An aspartate on a helix, ringed by hydrogen bonds from a nanobody, was the most distinctive residue of our site. The target was a bacterial ArsR family transcriptional regulator, or possibly one domain of it.

Here is the target: MNDQCCQIFHALGDKTRLKILELLKEKEICVTDICTHFDMTQPSISHHLDILKRAGLVSSEKRGREVYYTFKKDILVECCGKQFSVFDLALKPK

And here is the starting nanobody: QVQLQESGGGLEQAGDSLRLSCAASGLIDSNYYIGWFRQAPGKEREFVAYISWEGGSTYYTNSVKGRFTISRDNAKNTVYLQMNSLKPEDTAVYYCARMRIQFEDGALYLRIYWGQGTQVTVSS

In silico complex, binder last:
């Protein structure tokens, strides 16, 4: 398992981060809108987004006063395809 | 229900070329990828290549880089694997697979739907 895949699986081991990715599954969303889905402070959500970004699972773009995040699905599919040459993969955080 | 149908397998000699086709129905969103896996006799099924629906991004396992090319024809809902410079170690059943990212019950899934497989045999 390479370092990028290790970072990816670590980043996916958290319920908050999985929910963030689910929100981003269909469209990019700004950090303010992401925060509306959680009973957490914006700095806490930004910390989770940073973990996801360092793993390559999201990218960000500043647009005016907002920062928009995009789910980088290709990286996930590449890592999972390389690591698991078997059927369905399920990742359940603790 | 997604259905995948592979075709184009056969018997070739080392150095020859072969093109596999995967006709897919039900291609519907940006969360899916079509790829090729292969399984040699006595070995586990291994990943070969994928192409994304959305940008046409491609990836190849190291043993086939520079020899195999994956492509798609959106009008025909068909993905191709062009296999050049074939080697005996490429001998395998080649499976087309549809991979989809899905979230369910607090978990993330990479769902895989398999085709029937097509035999490729490369003699030395």

That aspartate was target D74; numbering runs sequentially along each chain, without an antibody scheme. Every structure and outcome here was computed, and none was measured.

## N31D, Y59S and D105G

Scoring N31D, Y59S and D105G, one replacement in each CDR, suggested better predicted binding. Binder N31 had hydrogen-bonded to target K73, whereas D31 formed salt bridges with K25 and K73, despite nearby E26. S59 traded the tyrosine's contacts with target E78 and K82 for a hydrogen bond to E78, and position 105 had no lasting contact either way. Charge pairing may have helped, but all three entered the working design together.

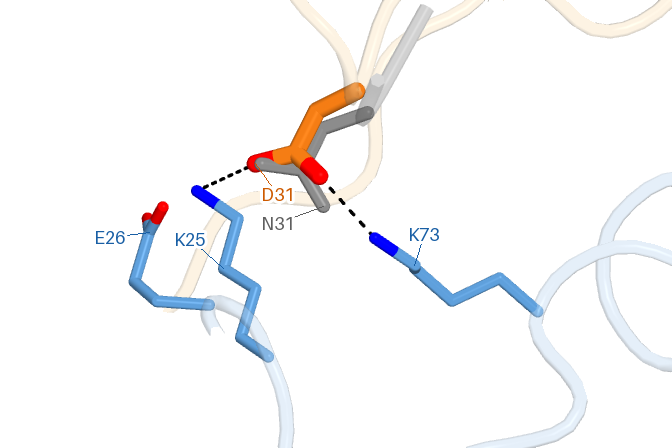
N31D is shown beside K25, E26 and K73, with the old side chain gray, the new one orange and target residues blue. These views use one predicted model apiece and draw its polar contacts as dashes; only those that persist from model to model count as bonds in the text.

## S52N and G55T

The CDR2 mutant S52N with G55T behaved as an improved binder in the prediction. Binder S52 had only grazed target D74; the longer asparagine hydrogen-bonded to it, while T55 came just within reach. An extra donor plausibly suited that carboxylate, though neither replacement was tried alone. Both were kept.

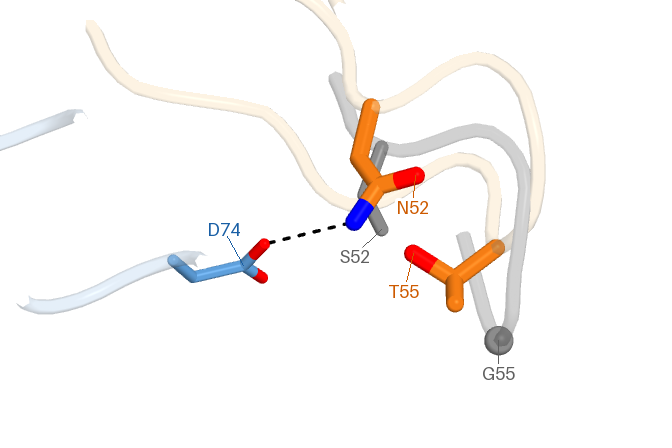
S52N and G55T are shown beside target D74.

## A107G

For A107G, in CDR3, the computed call was no real difference. The alanine's packing against target K92 faded, while the binder's G105 backbone gained a hydrogen bond to that lysine, perhaps compensating. Alanine stayed.

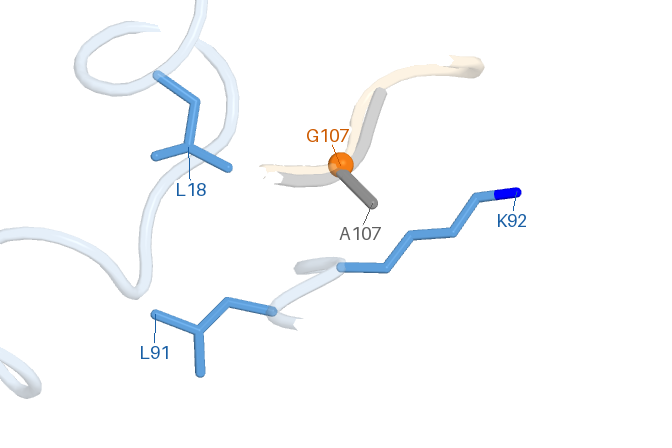
A107G is shown with target L18, L91 and K92.

## F103V and Y109L

Carrying F103V and Y109L in CDR3, the binder was expected to attach less firmly. F103 had nestled among target L18, L21, E22, K25 and F71, and the smaller valine lost L18 and K25. L109 still lay against target A90. Losing either ring could have mattered, and neither replacement was kept.

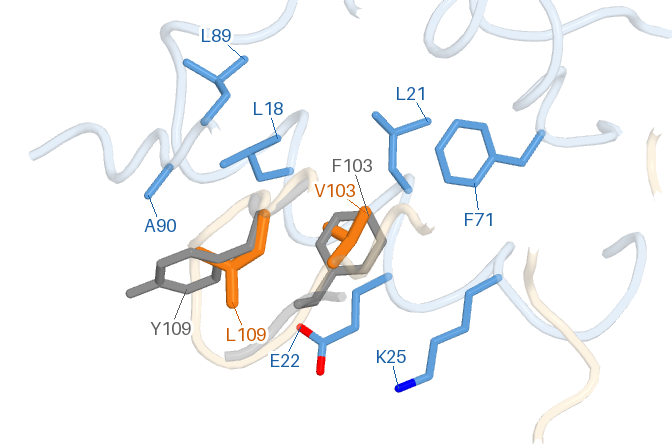
F103V and Y109L are shown with target residues including L18, K25, F71 and A90.

## S59Y

For the S59Y mutant, restoring the CDR2 tyrosine, predicted affinity held steady. The serine was by now hydrogen-bonding to target K82. Tyrosine bonded to and packed against both E78 and K82, but binder S57 lost its bond to target D74. The added contact brought no clear benefit, and serine remained.

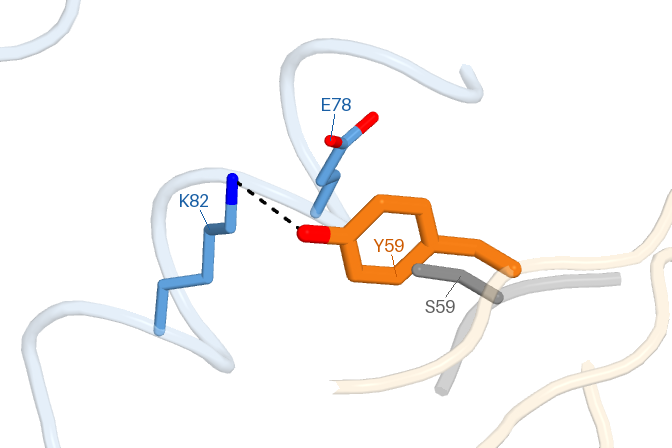
S59Y is shown beside target E78 and K82.

## F103A and A107Q

Scoring F103A with A107Q suggested far poorer predicted binding. Of the phenylalanine's target neighbours, alanine reached only E22, while Q107 preserved the packing against target K92. Emptying a largely greasy patch seemed the likelier cause, although this pair could not prove it. Both were dropped.

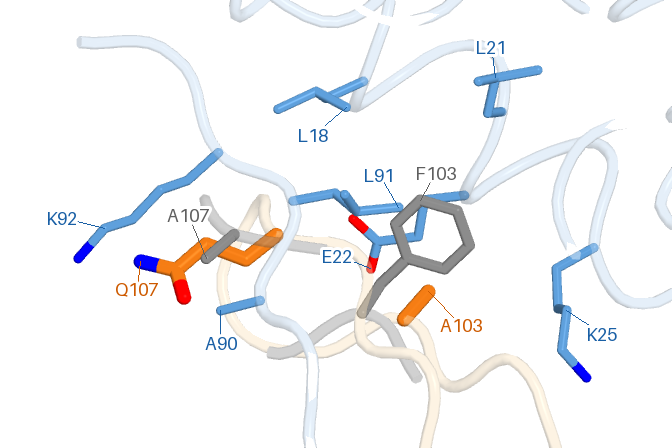
F103A and A107Q are shown with target residues including L21, E22 and K92.

## F103Y and I112G

The CDR3 mutant F103Y with I112G was modelled as a compromised binder. Tyrosine hydrogen-bonded to the backbone of target L21 but lost L18 and F71. G112 gave up packing against target F87, and its backbone bond moved from D88 to F87. Both replacements sacrificed nonpolar contact, a possible reason for the decline, and neither was retained.

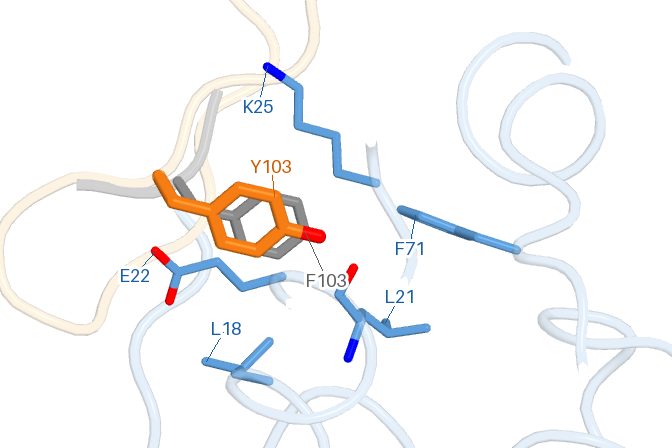
F103Y is shown among target L18, L21, E22, K25 and F71.

## I101P, G106K and R111E

For I101P, G106K and R111E, all in CDR3, the computed call was far worse. Proline lost the isoleucine's backbone bond to target K25 and its packing against K73. Positions 106 and 111 only skimmed the target, before and after. The binder also shifted, losing the backbone bond between its L108 and target L91. Proline may have distorted the loop, but the charge changes could have contributed. All were discarded.

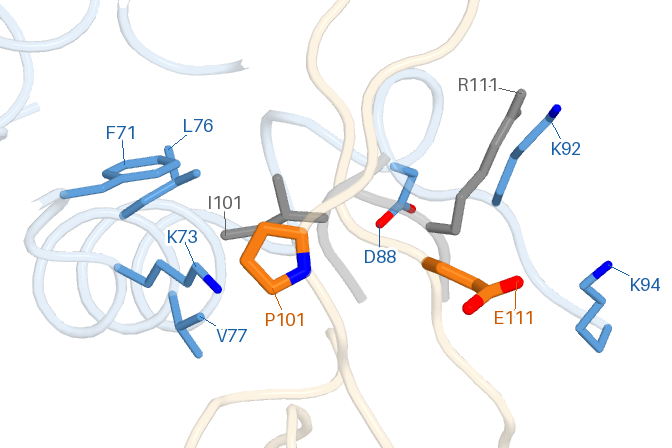
I101P and R111E are shown with target residues including K73, L76, V77, D88 and K92.

## A107P and Y109F

Carrying A107P and Y109F, the binder was expected to attach much less firmly. Yet position 107 still rested on target K92, and 109 on A90, so the contacts offered no explanation. The working design stood.

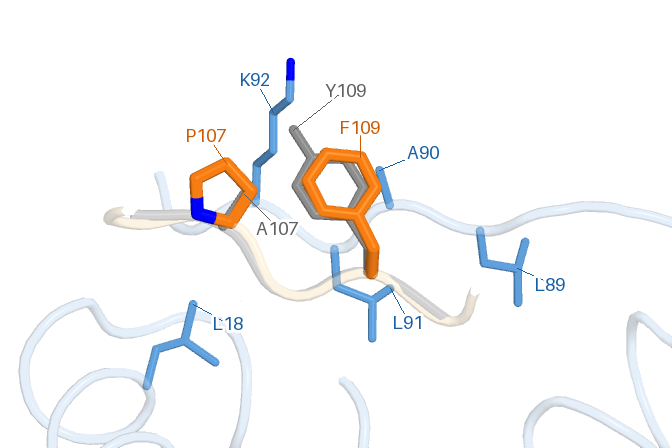
A107P and Y109F are shown with target residues including A90, L91 and K92.

## Y109F

For Y109F alone, predicted affinity held steady, and tyrosine stayed. Either ring lay against target A90, so the hydroxyl looked dispensable. That pointed to A107P in the previous mutant. Since glycine had been tolerated there, proline's rigid backbone may have been the trouble, just beside where CDR3 paired with the target's main chain.

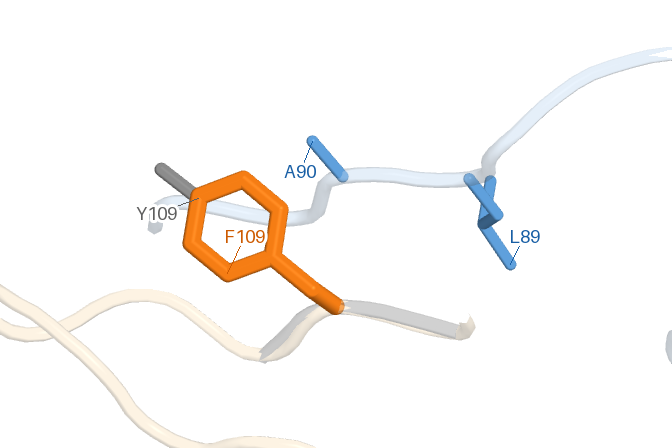
Y109F is shown beside target L89 and A90.

## Y109D

Scoring Y109D suggested far poorer predicted binding. Where the ring had packed against target A90, aspartate merely brushed L89 and A90. Across the interface, binder Y33 also lost its hold on target D74. A short, charged side chain was apparently a poor substitute for a broad ring, and it was not kept.

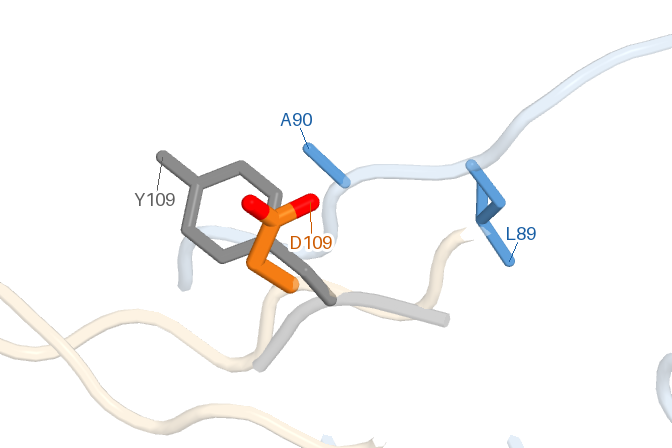
Y109D is shown beside target L89 and A90.

## Y33S and Y109T

The mutant with Y33S and Y109T behaved as a badly compromised binder in the prediction. In CDR1, Y33 had lain across target K73, D74 and V77, hydrogen-bonding to D74's side chain and backbone. Serine scarcely reached V77, and T109 made no stable contact. Either loss could have been costly, and both tyrosines stayed.

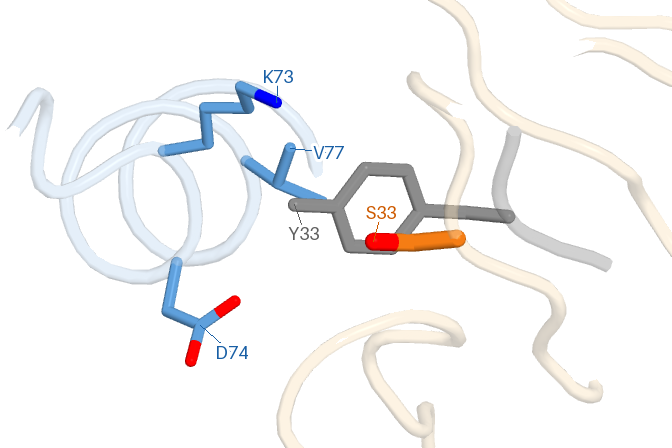
Y33S is shown with target K73, D74 and V77.

## L108R

For L108R, in CDR3, the computed call was far worse. Leucine had sat among target L12, L18, L76 and L91, pairing its backbone with L91. The mutant could not be placed reliably, so its contacts were unknown. Presumably a cluster of leucines had little to offer a long, charged side chain. Leucine remained.

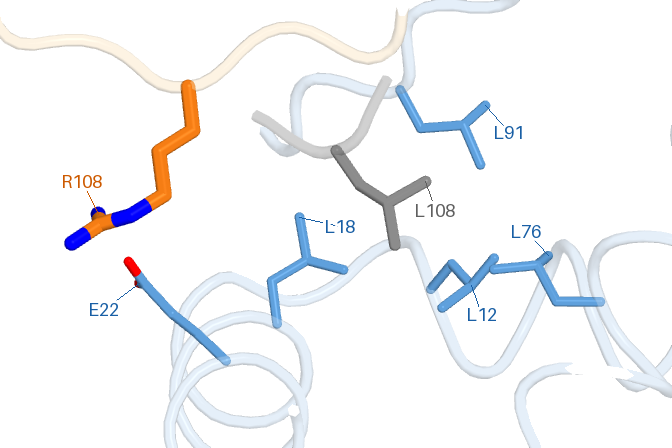
L108R is overlaid on the earlier design's pose, with target L12, L18, E22, L76 and L91.

## Y33I

Carrying Y33I, the binder was expected to attach less firmly. Isoleucine kept the packing against target K73 and V77 but lost the contact and hydrogen bonds with D74. Hydrophobic bulk alone seemed insufficient where tyrosine offered both reach and a hydroxyl, and the working design kept Y33.

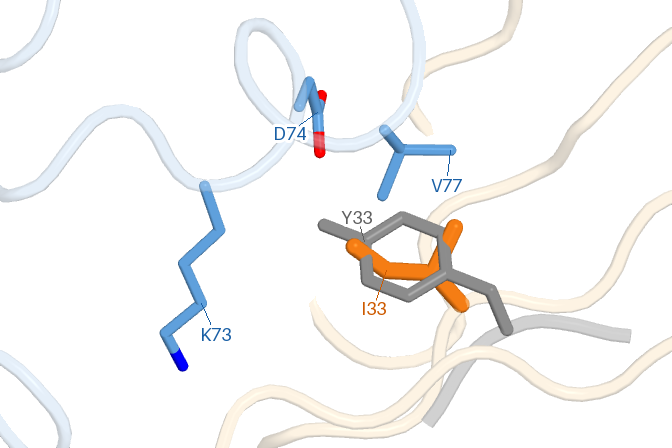
Y33I is shown with target K73, D74 and V77.

## I28T

For the I28T mutant, in CDR1, predicted affinity improved. Neither residue touched the target consistently, so direct contact did not explain it. Elsewhere, binder F37 and I101 gained packing against target G81 and K25 respectively, and binder R111 formed a salt bridge with target D88, while binder I112 lost target F87. The effect was perhaps indirect. I28T joined the working design.

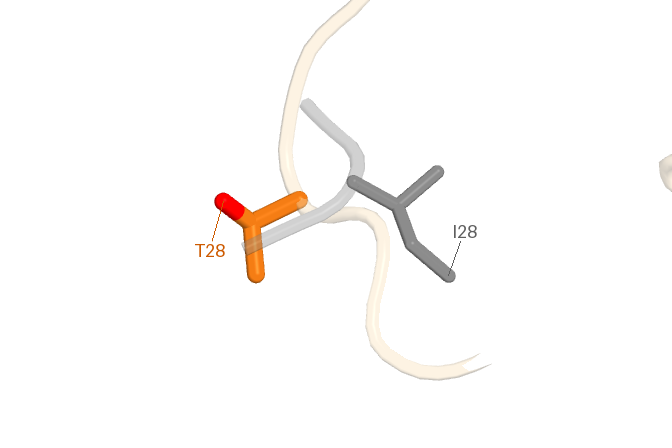
I28T is shown with no target residue near enough to draw.

## Y109K

Scoring Y109K suggested poorer predicted binding. Lysine still lay against target A90, but binder F37, I101 and W114 lost packing against target G81, K25 and S85 respectively. A flexible chain may have supported the interface less well than a ring, consistent with phenylalanine being tolerated and aspartate not. Tyrosine stayed.

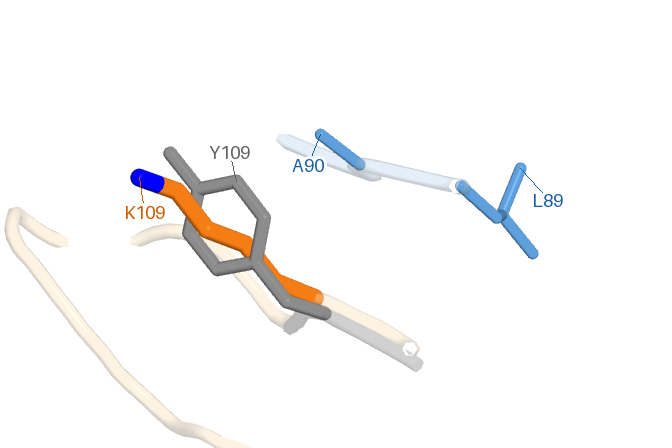
Y109K is shown beside target L89 and A90.

## The design and its target

The best design overall carried I28T, N31D, S52N, G55T, Y59S and D105G. It was predicted to bind far better than the start, with moderate confidence in its modelled interface.

Here is its sequence: QVQLQESGGGLEQAGDSLRLSCAASGLTDSDYYIGWFRQAPGKEREFVAYINWETGSTSYTNSVKGRFTISRDNAKNTVYLQMNSLKPEDTAVYYCARMRIQFEGGALYLRIYWGQGTQVTVSS

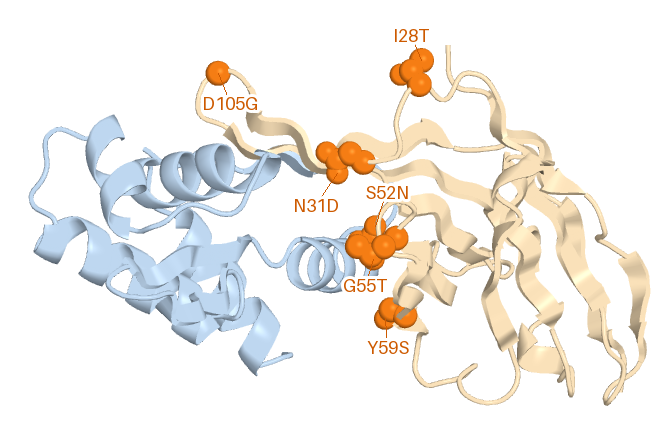
The whole final complex is shown with the target pale blue, the binder pale orange and side chains that differ from the start as orange spheres.

So what did this target want? Around its charged helical residues, the predictions favored polar partners: tyrosine at binder position 33 for target D74 and, on the evidence of grouped replacements, asparagine at 52 for the same aspartate and an acid at 31 between target K25 and K73. Position 59 accepted serine or tyrosine, and threonine was preferred to isoleucine at 28.

In CDR3, the predictions favored hydrophobic packing: leucine at 108 in the target's leucine cluster, an aromatic ring at 109 over target A90 and, less cleanly isolated, isoleucine at 101 and phenylalanine at 103. The backbones of binder L108 and L110 paired with target L91 and L89. The changes to avoid, by these predictions, were charge at 108 or 109, loss of the tyrosine at 33, and probably a smaller residue at 103 or proline at 101 or 107.